One glutamate on a strand of the target, an (S)-ureidoglycine aminohydrolase cupin domain-containing protein, takes hydrogen bonds from a cluster of antibody hydroxyl groups. The site around it mixes acidic loops with aromatic and aliphatic side chains. The structures and binding effects described here are all computed, with nothing measured.

The target sequence is: MTTPNFLSVDTDSVEPEAGAPAPDRLISGDPKFRTWNVEERDGGLYAGIWESTPGKWRIVYDEWEFCHILSGVSVISEDGGEARTVRAGDSFVLRPGFKGSWEVLETTRKEYVIKL

The starting antibody Fv is: VH: EVQLLESGGGLVQPGGSLRLSCAASGFTLSSYAMSWVRQAPGKGLEWVSSISPSGTRTYYADSVKGRFTISRDNSKNTLYLQMNSLRAEDTAVYYCARHSYNEGPRLGGFDVWGQGTTVTVSS VL: QAVLTQPASLSASPGASASLTCTLRSGISVGGYSIYWYQQKPGSPPQYLLRYFSDSVKQQGSGVPSRFSGSKDASANAGILLISGLQSEDEADYYCMILRINSHVFGGGTKLTVL

Folding the sequences together gives this model.
């Protein structure tokens, strides 16, 4: 039994989890999620790849998340604050307490690291 | 109104099998991870099994691994627990529980509980 | 050693406060976990009360009065459920829970008696 100390984060190594926003969070469109959660460790540490088709939904963060956009175009808006357009190559952090919306304009894929 | 209703409990001999069902109403089951949690008579809560929203990931307590199988039929808004090779120690009230919603990979805590169904394993 | 340890019982007077502890075993730091709290009355299923990770990351369950609150005592490696202004209906069993990658772990429960 081996647990390798090097782990590639890609879409080839795990089956994706399909998803969608809960109906009471959906704002517009019919976004469909796929999540390749490649790493999960004790204490709420996660790393993987997420994808969504176009749509807009409300987000409420209880976690810390680092995001790196691999492809697509999305707009992230904070309640009472700025809207920010993110594209391939952009990196950002969403901190616990973030409330707002995520709008996918073009199918967006990101790498993530999440810490609870 | 959000509700979970368990069924399928009963009396069974050691080595036997039962299948529990949990009917969900008032919400879309496929948006949520789900769990079974049990409580033996006079004892505390024990987590049994969890399943991801699409059903692609499943988790089991060591005490039931290899004997119990969690599954879901999202088209019927129903969660299942197949229990095989039952033992006296499996005697408990079995609760169906919904995890709090999130878009990420985490499961969260249990924000909605059913009424429970009683499983008694006795010779 | 159990992952989560709760005292078996606790008594307090109406109108007083009760402080219920949930201690994580050595090697698991309370700082890295949300602590979930559940109330269970006789003959009923458990009900979600709240979770606490930090003052900025916490959640009150729907309809749960603000006199229920969570905190942590890092020096004791423990989560804390504080119930202030105790009422007779607060008499119940209280469970803490944490999420681990392969399991959800409950404490053994504390029976709170209000006398």
């Amino acid at each position: 039994m081996t647990t390798p100390n090097f782990l590639s984060v890609d879409t080839d190594s795990v089956e994706p989890e399909a998803g969608a926003p809960a109906p009471d969070r959906l704002i517009s469109g019919d976004p469909k999620f796929r999540t390749w959660n490649v790493e999960e460790r004790d204490g709420g540490l996660y790393a993987g790849i997420w994808e969504s088709t176009p749509g807009k939904w409300r987000i409420v963060y209880d976690e810390w998340e680092f995001c790196h956009i691999l492809s697509g175009v999305s707009v992230i808006s904070e309640d009472g604050g700025e809207a920010r357009t993110v594209r391939a190559g952009d990196s950002f952090v969403l901190r616990p307490g973030f409330k707002g919306s995520w709008e996918v304009l073009e199918t967006t894929r990101k790498e993530y690291v999440i810490k609870l | 109104e959000v509700q979970l209703l368990e069924s399928g409990g009963g009396l069974v001999q050691p080595g036997g099998s039962l299948r529990l069902s949990c009917a969900a109403s008032g919400f879309t089951l496929s948006s949520y991870a789900m769990s079974w949690v049990r409580q033996a008579p006079g004892k505390g809560l024990e987590w049994v099994s969890s399943i991801s929203p699409s059903g692609t990931r499943t988790y089991y307590a060591d005490s039931v691994k290899g004997r119990f199988t969690i599954s879901r039929d999202n088209s019927k808004n129903t969660l299942y627990l197949q229990m095989n090779s039952l033992r006296a120690e499996d005697t408990a009230v079995y609760y169906c529980a919904r995890h709090s919603y999130n878009e990420g990979p985490r499961l969260g805590g249990f924000d909605v509980w059913g009424q429970g169904t009683t499983v008694t394993v006795s010779s | 050693q159990a992952v989560l340890t709760q005292p078996a019982s606790l008594s307090a007077s109406p109108g007083a406060s009760a402080s219920l502890t949930c201690t994580l075993r050595s090697g698991i730091s309370v700082g890295g976990y949300s602590i979930y709290w559940y109330q269970q009355k006789p003959g009923s299923p458990p009900q979600y009360l709240l979770r606490y990770f930090s003052d900025s990351v916490k959640q009150q369950g729907s309809g749960v009065p603000s006199r229920f609150s969570g905190s942590k005592d890092a020096s004791a490696n423990a989560g804390i459920l504080l119930i202030s202004g105790l009422q007779s209906e607060d008499e119940a069993d209280y469970y803490c829970m944490i999420l681990r990658i392969n399991s959800h772990v409950f404490g053994g429960g504390t029976k709170l008696t209000v006398l």

Antibody residues are marked VH or VL and numbered sequentially along each chain, and unmarked residues belong to the target. Each variant is compared with its parent, the best design up to that point.

What does leucine in place of VL Ile101 do? Computed binding goes down sharply. In CDR-L3, isoleucine lies against target Glu40, Arg41 and Asp42, and its backbone hydrogen-bonds to Asp42. The variant cannot be placed reliably on the target. Since the two side chains are isomers, shape probably matters here more than hydrophobicity.

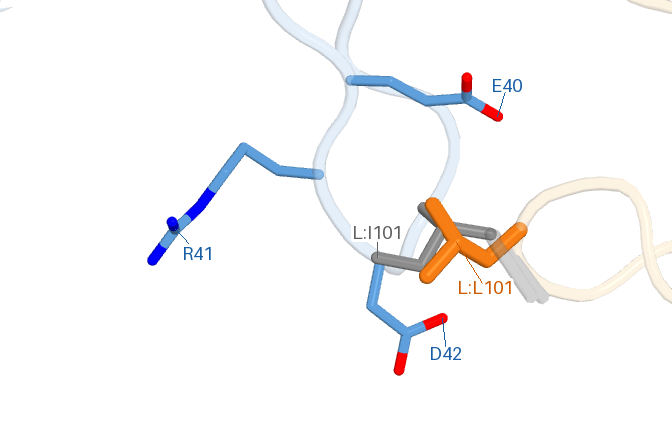
Leucine in place of VL Ile101 beside Glu40, Arg41 and Asp42, with the old side chain gray, the new one orange and target residues blue. Each close-up shows one of several predicted models, with close polar atoms joined by dashes; the text follows the consensus of the predictions, so the two can differ.

How does glutamine fare in place of VH Pro105? Computed binding stays about level, and the parent is kept. This CDR-H3 proline touches Asn37, Tyr46, Tyr112 and Ile114, whereas glutamine meets Glu17 and hydrogen-bonds to the Ala18 backbone. Hydrogen bonds appear elsewhere, but VL Arg51 loses its salt bridge to Asp62, so the changes may cancel.

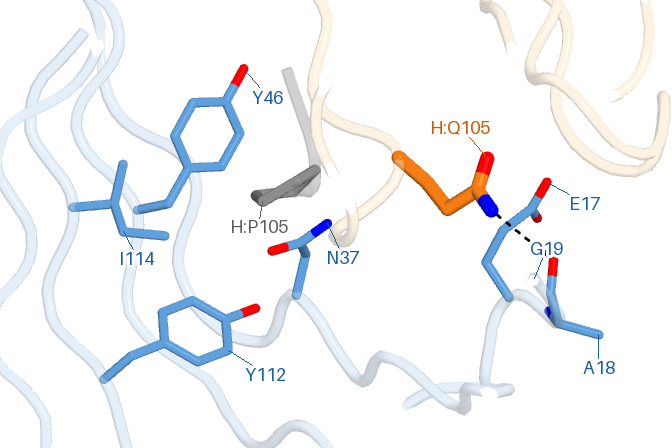
Glutamine in place of VH Pro105, with target Glu17, Ala18, Asn37 and Tyr46.

What about glutamate in place of VL Ile101? The result is a predicted loss. No dependable binding arrangement emerges, though an acid would plausibly be repelled by Glu40 and Asp42, both of which the isoleucine touches.

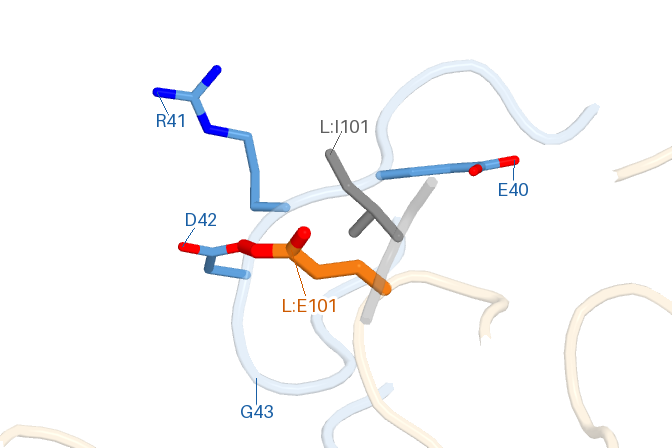
Glutamate in place of VL Ile101, with target Glu40 through Gly43.

What happens with asparagine in place of VL Val57? Computed binding goes up substantially, and this variant becomes the parent. In CDR-L2, valine touches Asp62 and Pro96, while asparagine keeps only Pro96. Elsewhere, VL Ser34 gains a hydrogen bond to the Leu116 backbone, and the VH Glu103 backbone gains one to Trp50. A polar amide may suit this acidic neighborhood and let the antibody settle differently, but its own contacts do not explain the gain.

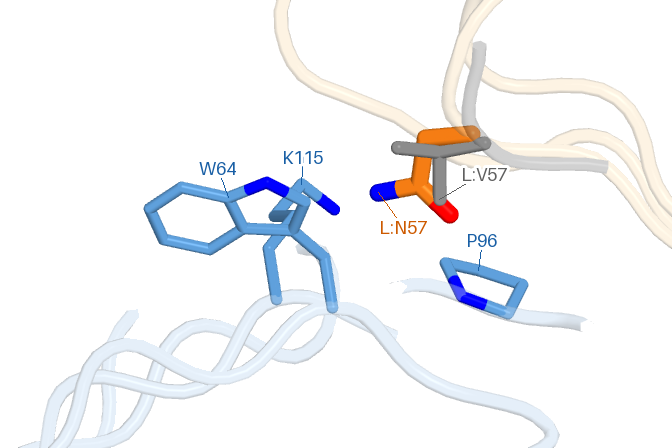
Asparagine in place of VL Val57 near target Trp64, Pro96 and Lys115, with the old binder overlaid on the new pose.

And proline in place of VH Glu103? This brings a large predicted loss. Glutamate rests on Phe33 and hydrogen-bonds to Trp57 through its side chain and to Trp50 through its backbone. Proline retains only the Phe33 contact. Having neither a polar side chain nor a backbone NH, it seems poorly equipped for this spot.

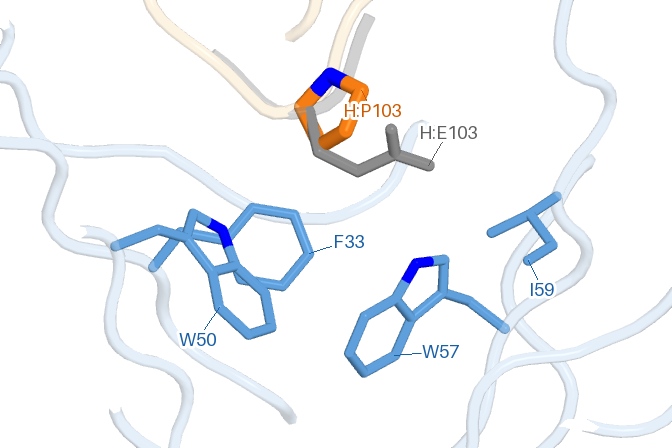
Proline in place of VH Glu103, with target Phe33, Trp50 and Trp57.

What comes of combining valine in place of VH Pro105, tyrosine in place of VH Arg106 and threonine in place of VL Ile101? There is a predicted gain, and all three mutations pass into the new parent. Valine keeps the contacts that proline now makes with Glu17 and Thr35, and adds Asn37. Tyrosine trades arginine's salt bridge with Glu63 for a hydrogen bond, stays against Tyr46 and Ile114, and reaches Leu116. A ring tipped with a hydroxyl seems well matched to this hydrophobic patch with an acidic edge. Threonine, branched at the beta carbon like isoleucine, gives up some packing but keeps the backbone bond to Asp42 and adds a bond to that residue's main chain. No single mutation can be given the credit.

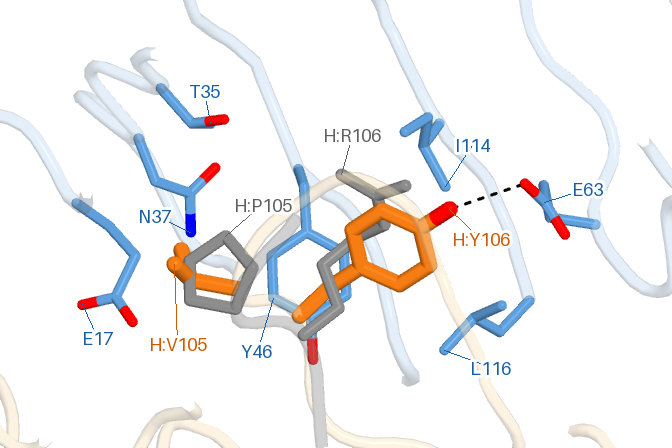
Tyrosine in place of VH Arg106 and valine in place of VH Pro105, with target Glu17, Asn37, Tyr46 and Glu63.

How does lysine do in place of VH Ser52? Computed binding goes down steeply. This CDR-H2 serine hydrogen-bonds to Glu17, while lysine merely leans on it and forms a salt bridge with Glu40. Contacts in CDR-H3 shift too, suggesting that the long side chain disrupts more than its charge repays.

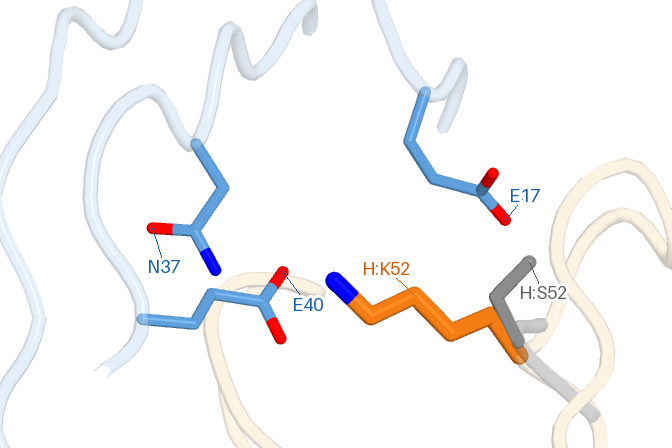
Lysine in place of VH Ser52, with target Glu17, Asn37 and Glu40.

What is the effect of arginine in place of VH Tyr32? A large predicted loss follows. The CDR-H1 tyrosine only grazes Ala22, but arginine brings a positive charge close to Arg25. Repulsion may be why VH Tyr101 lets go of Ala22 and VH Glu103 no longer rests on Phe33 and Trp57.

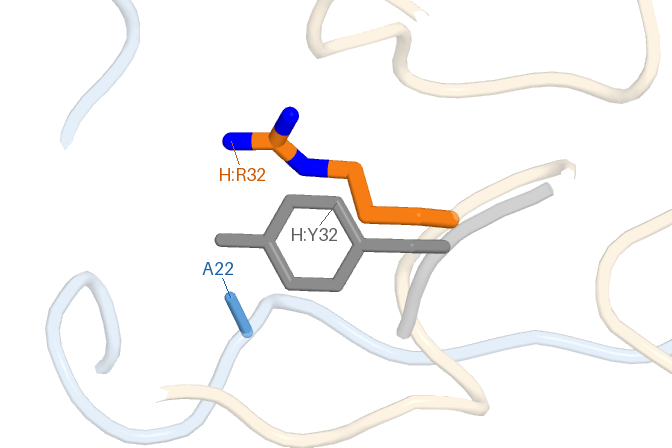
Arginine in place of VH Tyr32, with target Ala22.

What about phenylalanine in place of VH Thr28? Computed binding goes down. Both side chains touch Pro23, so the ring finds no new partner. VH Glu103 also ends up near the similarly charged Glu63, which may contribute.

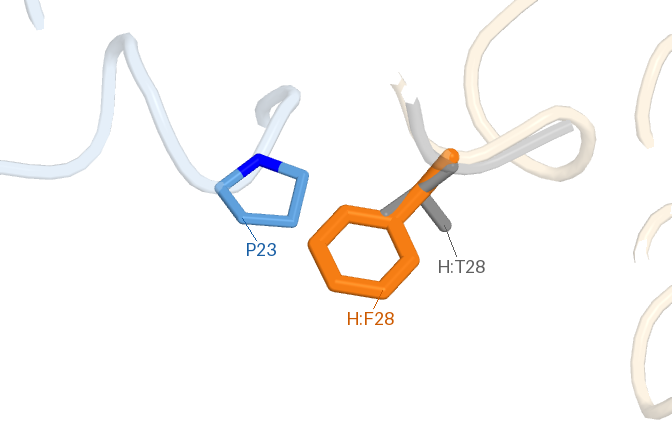
Phenylalanine in place of VH Thr28, with target Pro23.

Where does asparagine in place of VH Pro53 lead? It leads to a predicted loss. Proline just brushes Glu17, whereas asparagine makes a backbone hydrogen bond to it, and VH Glu103 loses its packing against Trp57. Perhaps proline's stiffening of CDR-H2 is worth more than the added bond.

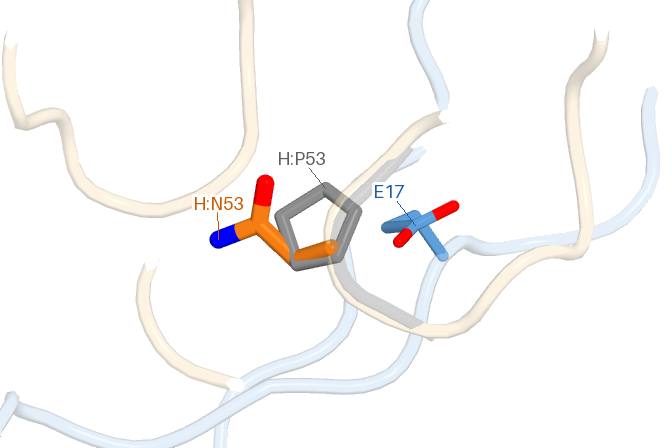
Asparagine in place of VH Pro53, with target Glu17.

What happens with glutamine in place of VH Tyr101, valine in place of VL Asn57 and tyrosine in place of VL Thr101? The predicted loss is large. In the parent, these positions meet Ala22 and Arg25, Pro96, and Asp42, respectively. The variant has no trustworthy pose to compare. Undoing the earlier asparagine mutation probably costs something, but the three effects cannot be separated.

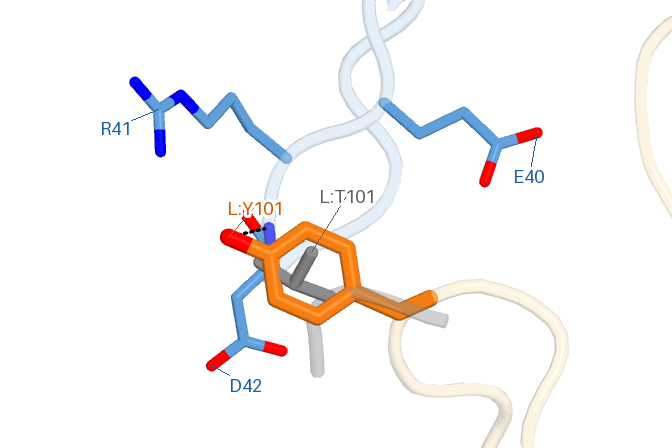
Tyrosine in place of VL Thr101, with target Glu40, Arg41 and Asp42.

How does a variant fare with valine in place of VH Thr28, phenylalanine in place of VH Arg57 and valine in place of VL Leu99? Computed binding goes down a long way. The Pro23 contact survives, but phenylalanine only rests on Glu15, where arginine hydrogen-bonds to the backbone, and VH Thr56 loses its bond to Glu17. The shorter VL Val99 keeps the backbone pairing with Gly43 yet misses Gly44 and Leu116. Either region could be responsible.

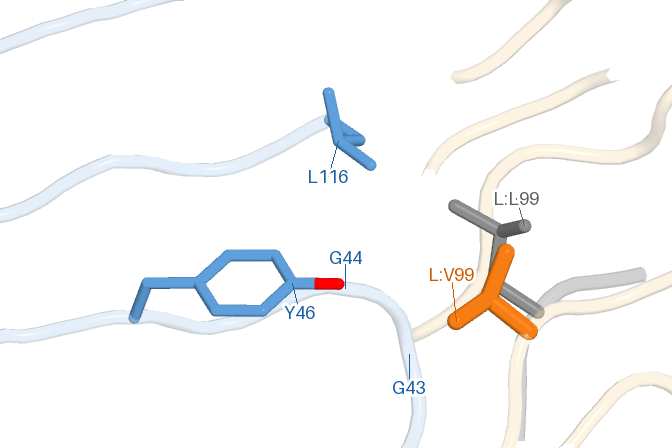
Valine in place of VL Leu99, with target Gly43, Gly44 and Leu116.

What of tyrosine in place of VH Thr28, arginine in place of VH Ser52 and threonine in place of VH Glu103? Together they give a large predicted loss. Tyrosine still touches Pro23. Arginine forms salt bridges with Glu17 and Glu40, but VH Ser54 loses its backbone bond to Glu17. Threonine keeps Phe33 and gives up Trp57. The new charge pairs apparently cannot offset the lost fit.

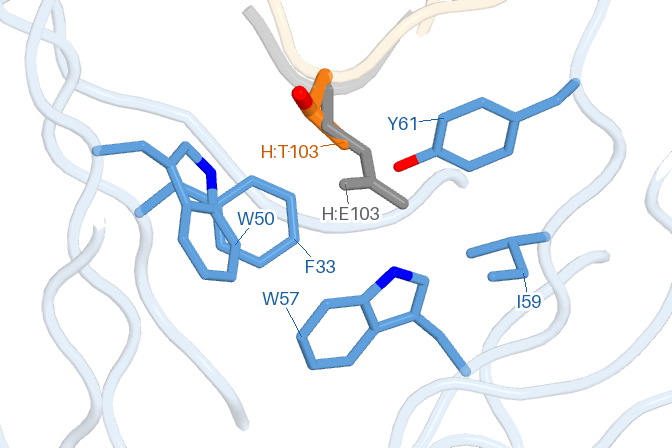
Threonine in place of VH Glu103, with target Phe33, Trp50 and Trp57.

What follows from tyrosine in place of VL Arg51, glycine in place of VL Asn57 and tyrosine in place of VL Thr101? Computed binding goes down heavily. The modelled complex is too uncertain to read. Chemically, the variant removes the charge that pairs with Asp62 and the side chain that meets Pro96, while adding bulk beside Asp42, and any of these could hurt.

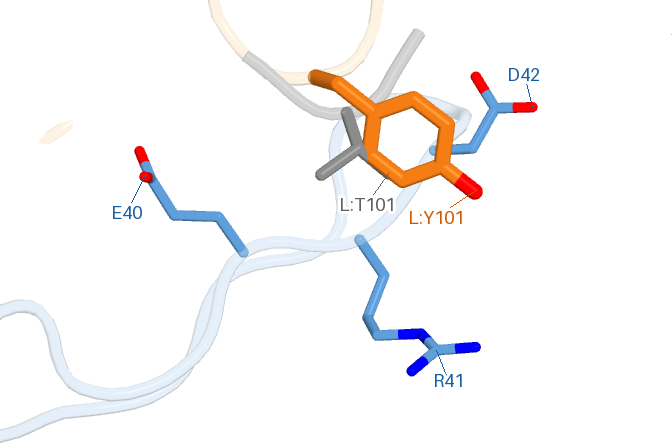
Tyrosine in place of VL Thr101, beside target Glu40 through Asp42.

What does threonine in place of VH Ser54 do? It causes a large predicted loss. Threonine preserves serine's hydrogen bonds to Glu17 and also presses against it, while VH Tyr106 loses its hold on Glu63. The extra methyl may nudge the whole interface, although the local contacts hardly explain so large an effect.

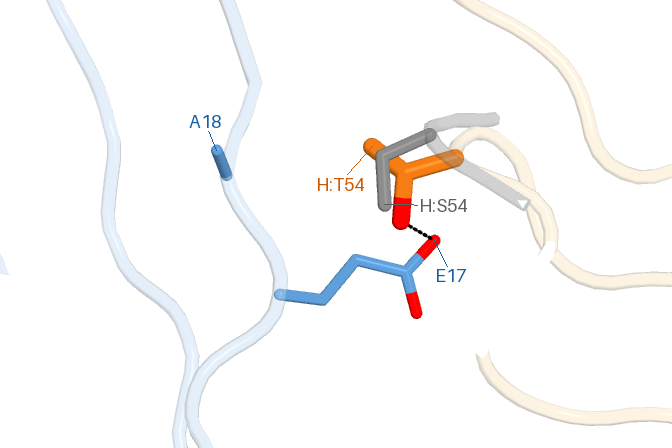
Threonine in place of VH Ser54, with target Glu17 and Ala18.

How about isoleucine in place of VH Thr58, proline in place of VH Tyr106 and leucine in place of VH Gly108? Computed binding goes down markedly. Neither residue at VH position 58 engages the target consistently, and leucine makes fuller contact with Leu116 than glycine does. Proline, however, keeps only Tyr46 among tyrosine's partners. Losing the ring is a likely cause, though it is not tested alone.

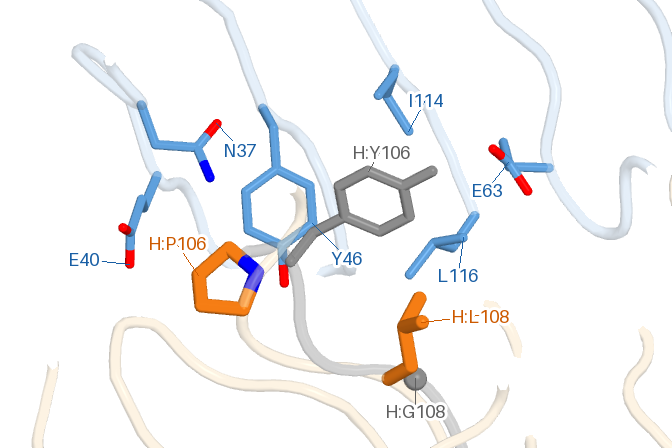
Proline in place of VH Tyr106 and leucine in place of VH Gly108, with target Tyr46, Glu63, Ile114 and Leu116.

What results from phenylalanine in place of VL Tyr36, tyrosine in place of VL Arg51 and isoleucine in place of VL Leu99? The outcome is a large predicted loss. Phenylalanine drops a faint contact with Leu116. Tyrosine still bonds to the Asp62 backbone but cannot form arginine's salt bridge. Isoleucine only skims Gly43, losing leucine's backbone bond there and its packing against Gly44 and Leu116. These losses may add up.

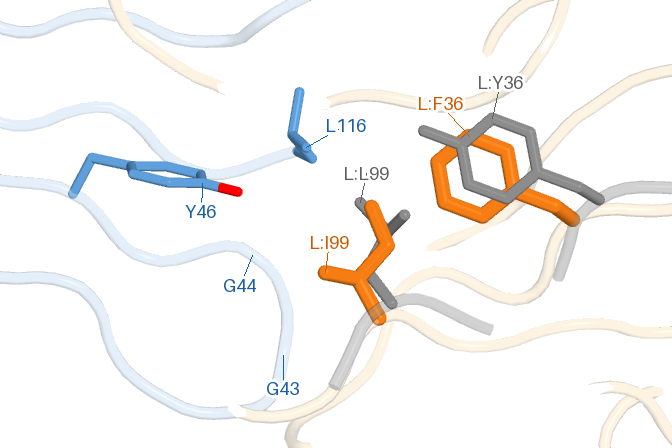
Isoleucine in place of VL Leu99 and phenylalanine in place of VL Tyr36, with target Gly43, Gly44 and Leu116.

The best design overall carries VH Val105, VH Tyr106, VL Asn57 and VL Thr101. It shows a large predicted gain over the start, and its interface is modelled with confidence.

Its sequence is: VH: EVQLLESGGGLVQPGGSLRLSCAASGFTLSSYAMSWVRQAPGKGLEWVSSISPSGTRTYYADSVKGRFTISRDNSKNTLYLQMNSLRAEDTAVYYCARHSYNEGVYLGGFDVWGQGTTVTVSS VL: QAVLTQPASLSASPGASASLTCTLRSGISVGGYSIYWYQQKPGSPPQYLLRYFSDSNKQQGSGVPSRFSGSKDASANAGILLISGLQSEDEADYYCMILRTNSHVFGGGTKLTVL

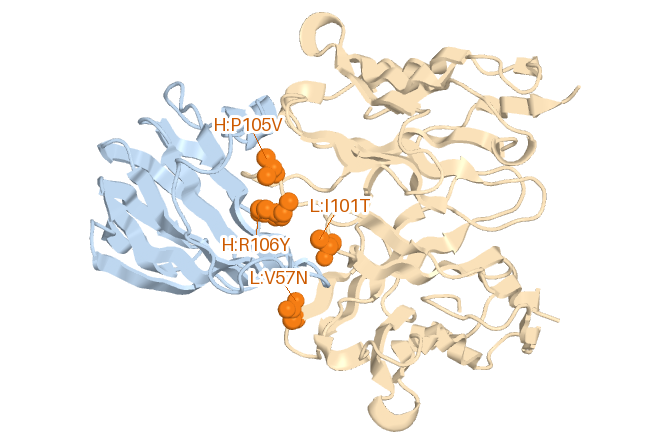
The whole final complex, with the target pale blue, the binder pale orange and side chains that differ from the start as orange spheres.

What, then, does this target want from a binder? On VH, the predictions favor small hydroxyl side chains around target Glu17, supplied by VH Ser52, VH Ser54 and VH Thr56, with VH Pro53 among them. They favor VH Glu103 reaching Trp57, and the pairing of a compact VH Val105 against Thr35 and Asn37 with an aromatic VH Tyr106 spanning Tyr46, Ile114, Leu116 and Glu63.

On VL, the clearest single preference is asparagine over valine at position 57. The favored design also meets the target's acidic loops with VL Arg51 at Asp62 and VL Arg100 at Asp42, sets VL Leu99 against Gly44 and Leu116, and keeps a beta-branched residue at VL position 101.

The predictions argue against extra bulk around Glu17, a positive charge near Arg25, leucine or an acid at VL position 101, and proline where CDR-H3 side chains make hydrogen bonds. They favor keeping the existing close fit over adding a salt bridge that disturbs it.